An isoleucine projecting from a β-strand marked the centre of this site on an alcohol dehydrogenase from Rathayibacter, the target of a 76-residue minibinder. All structures and binding effects described here were predicted by computation, and none should be taken as an experimental finding.

Target sequence, possibly one domain of the enzyme: MGAMNGRQCSRTGCSAPSVVTLTYDYRDSLVAVGPLSPAPDPHGYDLCEEHDQRLSVPVGWSVIRYREPSTGG

Starting binder: SNLIDKIKNAIKNFPLEESGPKATIRIYRDGDKIIVKSDNGELTIDASDSDETAIRKARRFMKYLKAKEITVEVIQ

In silico complex, binder last:
């Protein structure tokens, strides 16, 4: 239980825990997919693993996918 | 291609962080897409993007990488 279910997937009808945060940049037609943001971002969309894997973006848009680098120091 | 070269130059000229990971960045064409890939991230660009748009997208990708040091390689 902990802090309840934490942040749940933003897809309608989905209650799975979120694993990524999406950010849309309409000026450059970009979607960035990265680690769940440290705090809820009112302009971000949180997705579970399933909906992340099934994510499609609008035609003509670019996708950035990134993860935190391994800490070496 | 000219677009790939412009993406490569934009990445090589991007200001690097004083601390952070070393990134090896590979750039290649995959059909109608250009892929910019590193160990911890990937950018997919439409090959029909204008130079200016592709450069802005490449710069946005570099902001997420937060690399201290880079090596850039273009793959056929």
């Amino acid at each position: 239980m902990g802090a309840m279910n934490g942040r749940q997937c933003s897809r309608t009808g989905c209650s799975a825990p979120s694993v990524v945060t999406l950010t849309y940049d309409y000026r450059d037609s970009l979607v960035a997919v990265g680690p769940l943001s440290p705090a809820p971002d009112p302009h971000g969309y949180d997705l579970c693993e399933e909906h992340d894997q099934r994510l499609s973006v609008p035609v003509g848009w670019s996708v950035i996918r990134y993860r935190e680098p391994s800490t070496g120091g | 291609s000219n677009l790939i070269d412009k993406i490569k130059n934009a990445i090589k000229n991007f200001p690097l962080e004083e601390s952070g990971p070393k990134a090896t960045i590979r750039i290649y064409r995959d059909g109608d897409k250009i892929i910019v890939k590193s160990d911890n991230g990937e950018l997919t660009i439409d090959a029909s993007d204008s130079d200016e748009t592709a450069i802005r997208k490449a710069r946005r990708f570099m902001k997420y990488l937060k690399a201290k040091e880079i090596t850039v390689e273009v793959i056929q």

That isoleucine was target Ile64. The binder's third strand ran alongside it, with binder Asn40, Glu42 and Thr44 pairing backbone to backbone with target Arg67, Arg65 and Val63. Binder Leu43 from that strand, and Arg60, Phe61 and Tyr64 from the second helix, surrounded the isoleucine, while binder Arg56 and Arg60 formed salt bridges to nearby target aspartates. Every mutation below was in the binder, and each mutant was built on and compared with the incumbent, the best design up to that point.

Asp39Pro/Thr44Glu left predicted affinity for the target about as it was. Proline gave up the backbone hydrogen bond from binder position 39 to target Arg67, and binder Asn40 stopped resting against target Arg67 and Pro69. Glu44 kept the threonine's bonds to target Ser62 and Val63, plausibly because they used the binder's main chain. The starting design remained the incumbent.

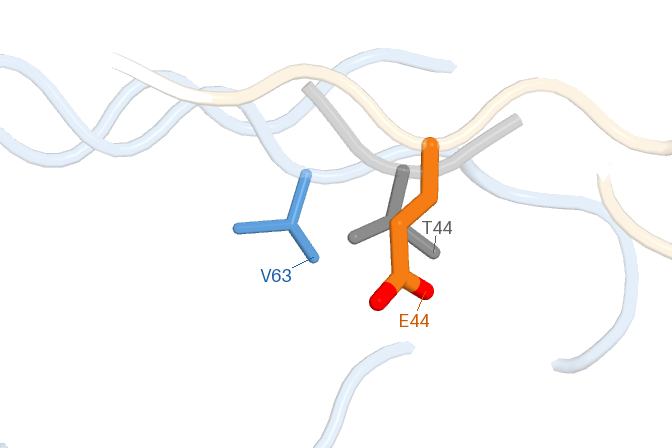
Thr44Glu beside target Val63, with the old side chain gray, the new one orange and the target's residues blue. Here and below, any dashes link polar atoms that lie close in one sampled model; some don't hold up in repeat predictions, and the text doesn't count them.

Asn40Gln/Glu42Asp, applied to this design, yielded a looser binder in the model. Both positions kept their backbone pairing, but Gln40 lost the asparagine's additional hydrogen bond to the backbone of target Arg67 and its contact with Pro69. Glutamine carries the same amide one carbon farther out, which may have fitted poorly, although the shortening at binder position 42 could also have contributed.

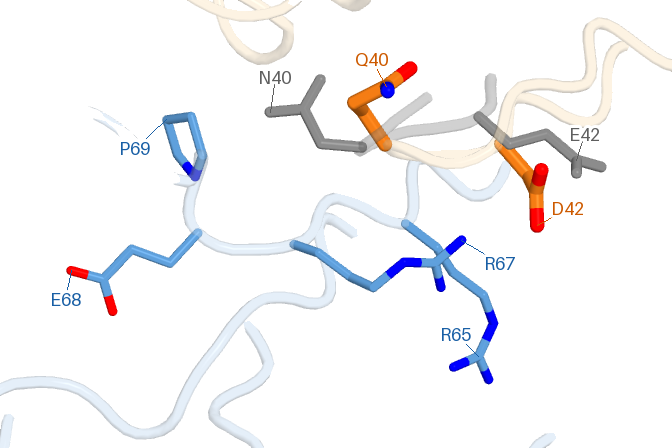
Asn40Gln/Glu42Asp with target Arg65, Arg67, Glu68 and Pro69.

The Asp39Trp/Thr44His mutant was predicted to lose affinity. The original residues had made backbone hydrogen bonds to target Arg67, Ser62 and Val63. With bulky rings at both ends of the paired stretch, the binder could not be placed reliably, so there were no new contacts to explain the loss.

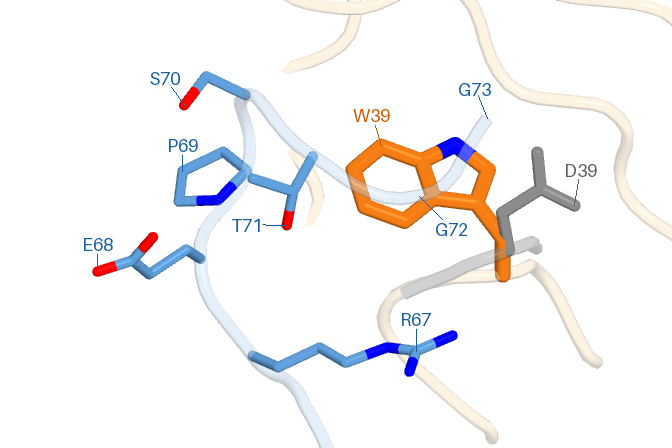
Asp39Trp with the target segment from Arg67 to Gly73.

Leu43Ile/Phe61Glu/Tyr64Glu greatly weakened predicted affinity. All three original side chains had touched target Ile64, with the tyrosine also reaching target Ala32 and Tyr66, and the mutant had no dependable bound arrangement. Burying carboxylates against a nonpolar patch is costly, which made the glutamates the likelier cause, though Leu43Ile was not tested separately.

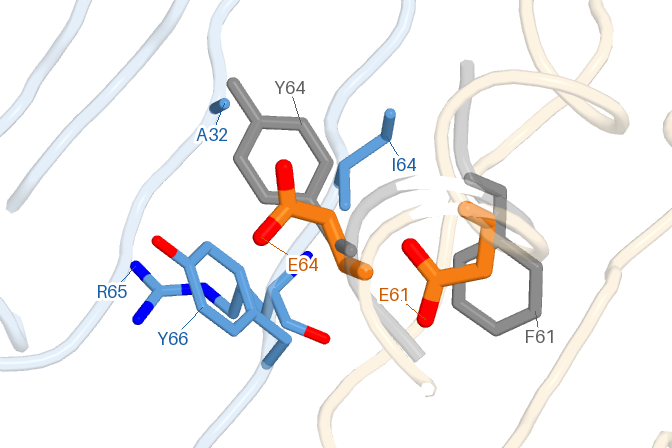
Tyr64Glu and Phe61Glu laid onto the earlier design's pose, with target Ala32, Ile64, Arg65 and Tyr66.

Leu43Met/Asp46Pro/Tyr64Ile yielded a much tighter predicted binder. Met43 kept the leucine's contact with target Ile64, and Pro46 settled against target Gly60, whereas the aspartate had only grazed target Ser62. The binder's new Ile64 still met target Ile64 and Tyr66 but lost Ala32, and binder Asn40 lost its additional bond to target Arg67. A flexible methionine or a rigid, uncharged proline may have outweighed those losses, but credit could not be assigned. All three mutations were carried forward in the new incumbent.

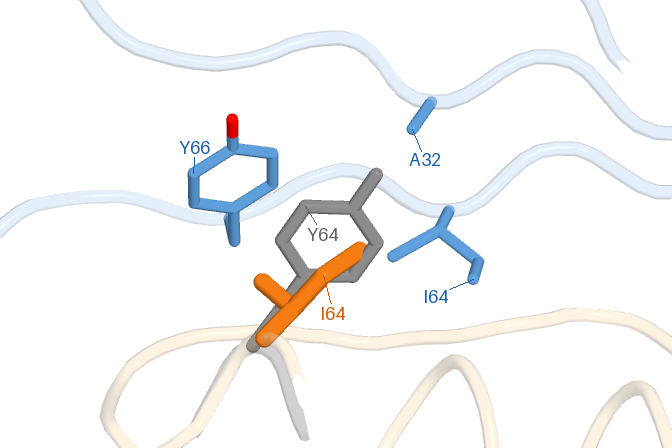
Binder Tyr64Ile with target Ala32, Ile64 and Tyr66.

The Asp39Gly/Arg56Asn/Phe61Ile mutant lost affinity in the model. Binder Arg56 had formed a salt bridge with target Asp28, despite lying near the like charge of target Arg27, and the short, neutral asparagine hardly reached the aspartate. Gly39 kept the backbone bond to target Arg67, and Ile61 still touched target Ile64. The missing salt bridge and the missing aromatic ring were both plausible causes.

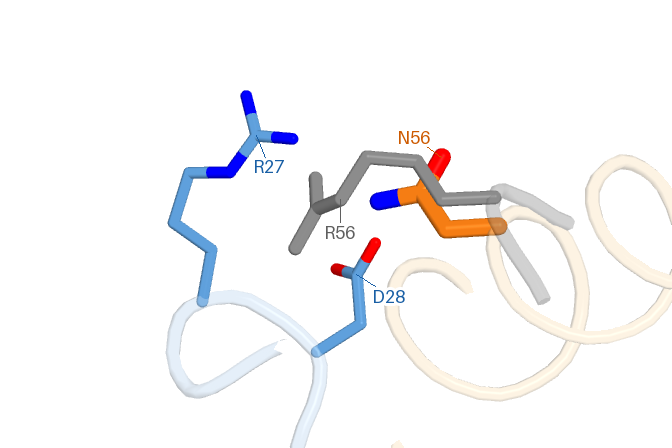
Arg56Asn with target Arg27 and Asp28.

Gly41Asn/Arg56Lys/Phe61Tyr sharply reduced computed affinity. On the binder's strand, Asn41 leaned against target Tyr66, which the glycine had only brushed. Lys56 preserved the salt bridge to target Asp28, and Tyr61 stayed against target Ile64. These contacts did not explain so large a loss, though crowding at the former glycine or a buried tyrosine hydroxyl might have.

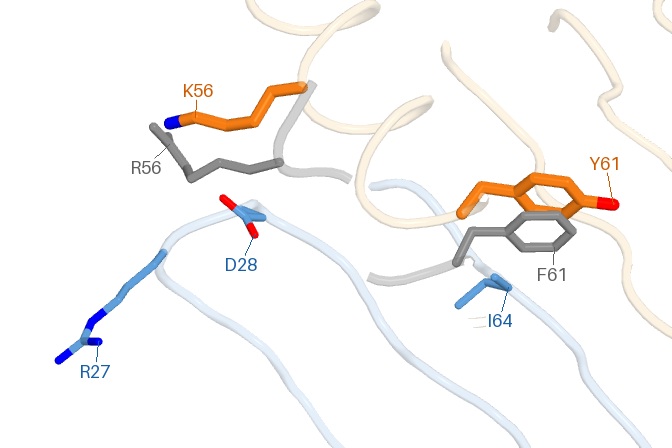
Arg56Lys and Phe61Tyr with target Arg27, Asp28 and Ile64.

Pro21Lys/Met43Leu/Ala67Gly, applied to the incumbent, gave a binder expected to be looser. Lys21 lost the loop contact that proline had made with target Pro69. Leu43 touched target Ile64 as methionine had, and binder position 67 had no lasting target contact with either residue. The result fitted a preference for Met43, but replacing a proline and adding a glycine could equally have loosened the binder's loops.

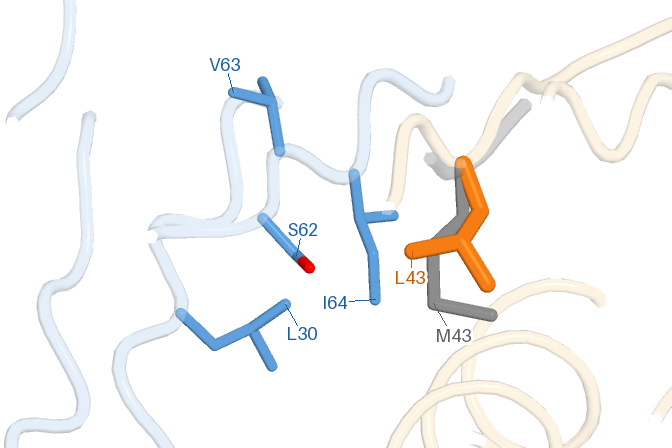
Met43Leu with target Leu30, Ser62, Val63 and Ile64.

The Pro21Asp/Arg60Leu/Phe61His mutant was predicted to lose a great deal of affinity. Binder Arg60 had paired its charge with target Asp25 while lying across target Leu30 and Ile64, and binder Pro21 and Phe61 had met target Pro69 and Ile64, respectively. No trustworthy complex emerged for the mutant. A polar histidine in the nonpolar centre was one reasonable suspect among the three changes.

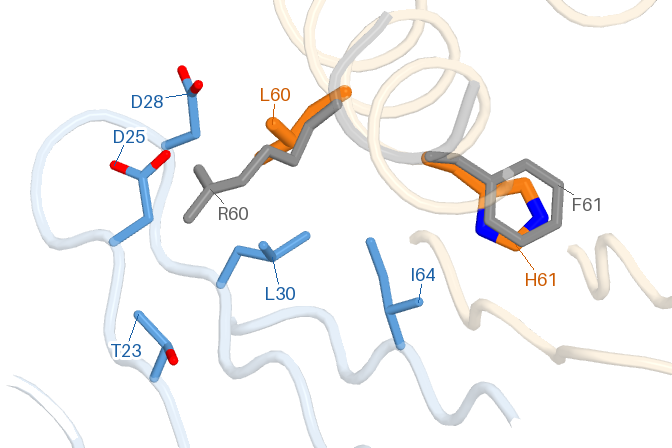
Arg60Leu and Phe61His with target Thr23, Asp25, Asp28, Leu30 and Ile64.

Pro21Met/Asp39Gln/Pro46Gln weakened modelled affinity severely. The contacts offered no explanation, since the three positions still met target Pro69, Arg67 and Gly60, respectively. Proline restricts the backbone, so removing two at once may have left the binder less ready to adopt its bound shape.

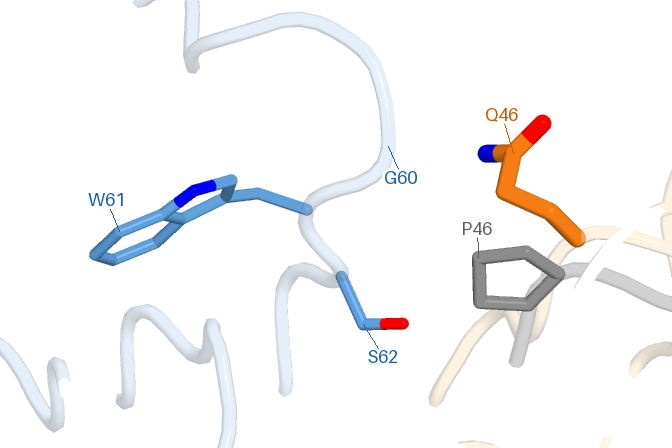
Pro46Gln with target Gly60, Trp61 and Ser62.

Glu42Arg/Arg60Ile yielded a binder predicted to be about equivalent to the incumbent, which stayed in place. Arg42 kept the backbone pairing with target Arg65 despite the reversed charge. Ile60 lost the salt bridge to target Asp25 and only skimmed target Leu30 and Ile64, while binder Asn40 and Thr44 gained hydrogen bonds to the target backbone. Binder Arg60 therefore seemed replaceable here, although those gains may have masked a cost.

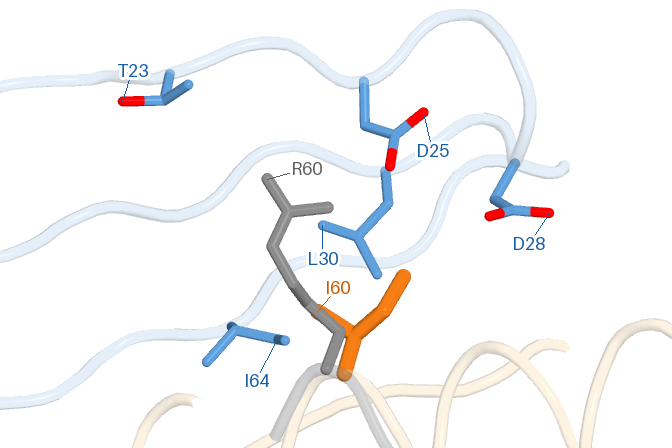
Arg60Ile with target Thr23, Asp25, Asp28, Leu30 and Ile64.

The Asn40Asp/Pro46Thr/Arg60Tyr mutant suffered a large loss of predicted affinity. The original residues had spanned the site, with Asn40 at target Arg67 and Pro69, Pro46 at target Gly60, and Arg60 at target Asp25, Leu30 and Ile64. The mutant's placement was too uncertain to read contacts from. Losing an amide donor, freeing the backbone and introducing a bulky ring could each have mattered.

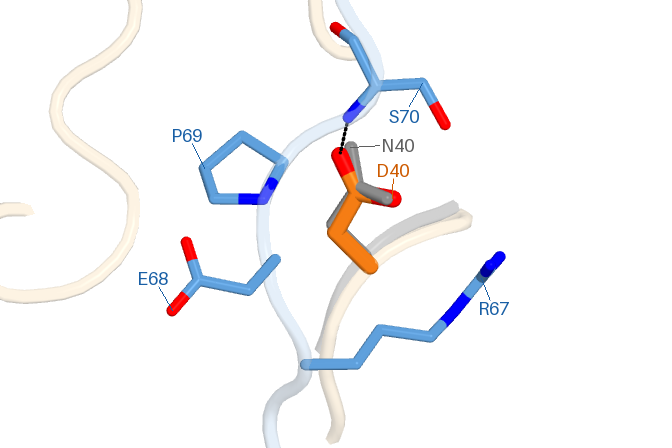
Asn40Asp with target Arg67, Glu68, Pro69 and Ser70.

Ile64Tyr/Leu65Phe improved predicted affinity. The restored binder Tyr64 kept the contacts with target Ile64 and Tyr66 and extended across target Ala32, Gly34 and Pro35. Next to it on the helix, Phe65 reached target Tyr66, where leucine had made no consistent contact. Binder Asn40 gained hydrogen bonds to target Tyr66 and Arg67, and binder Thr53 met target Asp28, while binder Pro21 and Pro46 eased away from the target. The two rings probably covered this surface better than the aliphatic pair had. Both mutations were carried forward in the new incumbent.

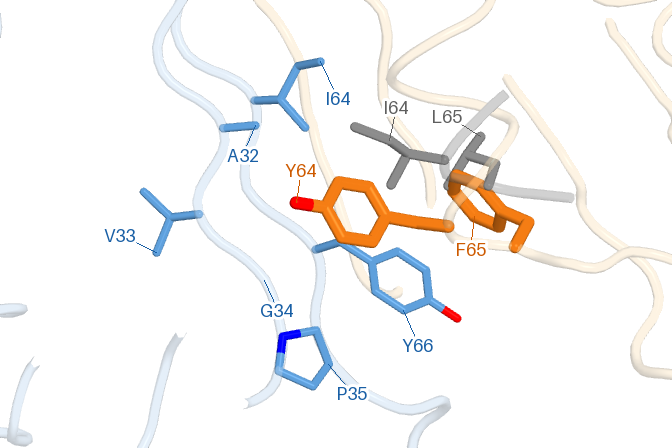
Binder Ile64Tyr/Leu65Phe with target Ala32 through Pro35, Ile64 and Tyr66.

Arg56Lys/Phe61Tyr/Phe65Trp, applied to that design, produced a far looser binder in the model. Lys56 and Tyr61 retained the contacts with target Asp28 and Ile64, but Trp65 lost its hold on target Tyr66. Binder Asn40 also lost its recently gained hydrogen bonds. Tryptophan may have been too large, although Arg56Lys/Phe61Tyr had already appeared in one heavy loss without it.

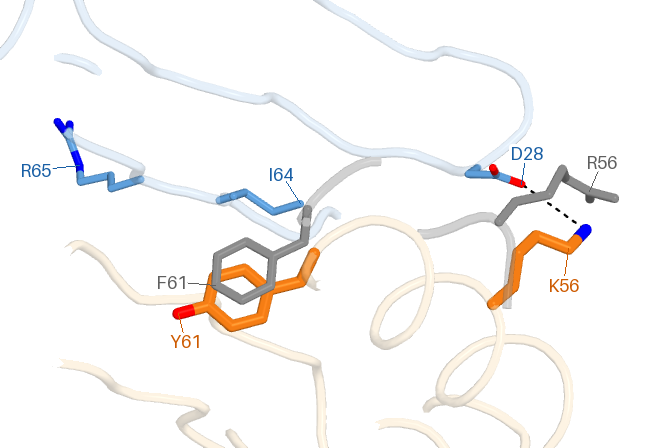
Phe61Tyr and Arg56Lys with target Asp28, Ile64 and Arg65.

The Glu42Arg/Phe65Trp mutant was expected to bind much more weakly. Arg42 kept its backbone pairing with target Arg65, and this time Trp65 did lie against target Tyr66, yet binder Asn40 lost the same hydrogen bonds and binder Thr53 left target Asp28. Because Glu42Arg had been part of a neutral mutant earlier, suspicion fell mainly on the larger indole ring, which may have disturbed the fit around target Tyr66.

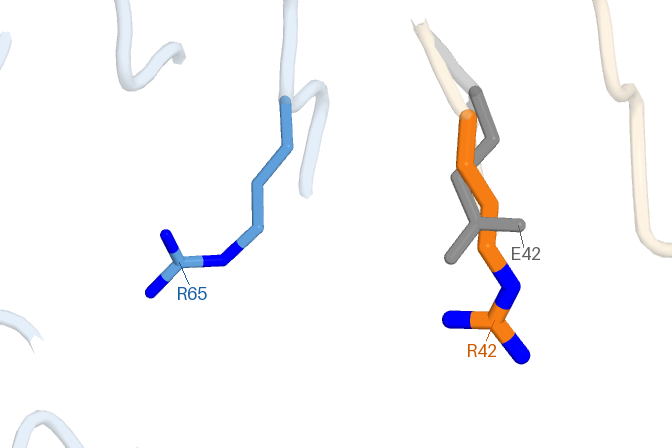
Glu42Arg with target Arg65.

Pro46Leu/Tyr64Ile/Phe65Leu lowered computed affinity steeply. Leu46 made fuller contact with target Gly60 than the proline had, but binder Ile64 gave up target Ala32, Gly34 and Pro35, and Leu65 fell short of target Tyr66. Binder Asn40 also lost its bond to that tyrosine. This reversal supported the value of the aromatic pair, though removing the proline may have added to the loss.

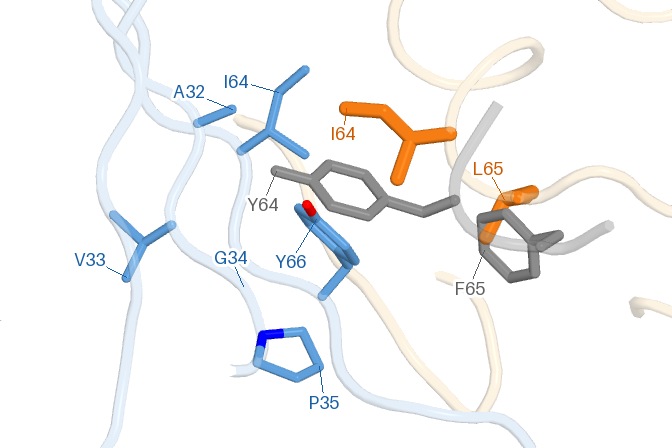
Binder Tyr64Ile and Phe65Leu with target Ala32 through Pro35, Ile64 and Tyr66.

The best design overall was the incumbent produced by Ile64Tyr/Leu65Phe. Since binder position 64 had returned to tyrosine, it differed from the start only by Leu43Met/Asp46Pro/Leu65Phe. It was predicted to bind far better than the starting design, with a confidently modelled interface.

Final binder: SNLIDKIKNAIKNFPLEESGPKATIRIYRDGDKIIVKSDNGEMTIPASDSDETAIRKARRFMKYFKAKEITVEVIQ

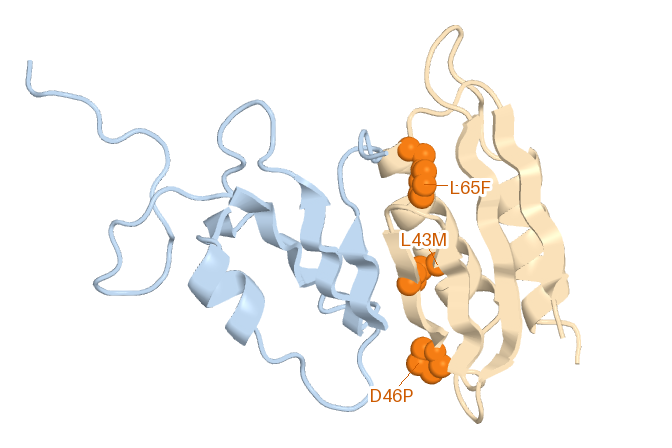
The final complex, with the target pale blue, the binder pale orange and the side chains of Leu43Met/Asp46Pro/Leu65Phe as orange spheres.

The predictions favored a binder that paired its backbone with the target from Ser62 to Arg67 and enclosed target Ile64 in nonpolar side chains. Binder positions 40, 42 and 44 supplied the pairing. The latter two each accepted a change of charge in one mutant, while position 40 did best as asparagine, whose short amide could add hydrogen bonds. Binder Met43 and Phe61 covered the central isoleucine, and the aromatic pair Tyr64 and Phe65 extended that cover to target Pro35 and Tyr66. At the margins, the favored design held proline at binder position 46, Arg56 opposite target Asp28, and Lys57 against target Asp28, Leu30 and Ser62, though that lysine was never varied.

The predictions argued against charged or polar residues at binder position 61, glutamate at 64, tryptophan at 65, and removal of the prolines at 21 and 46. Every mutant that replaced binder Phe61 or Arg56 also fared worse. Because mutations always came in groups, each of these preferences remained an inference from the combinations tried.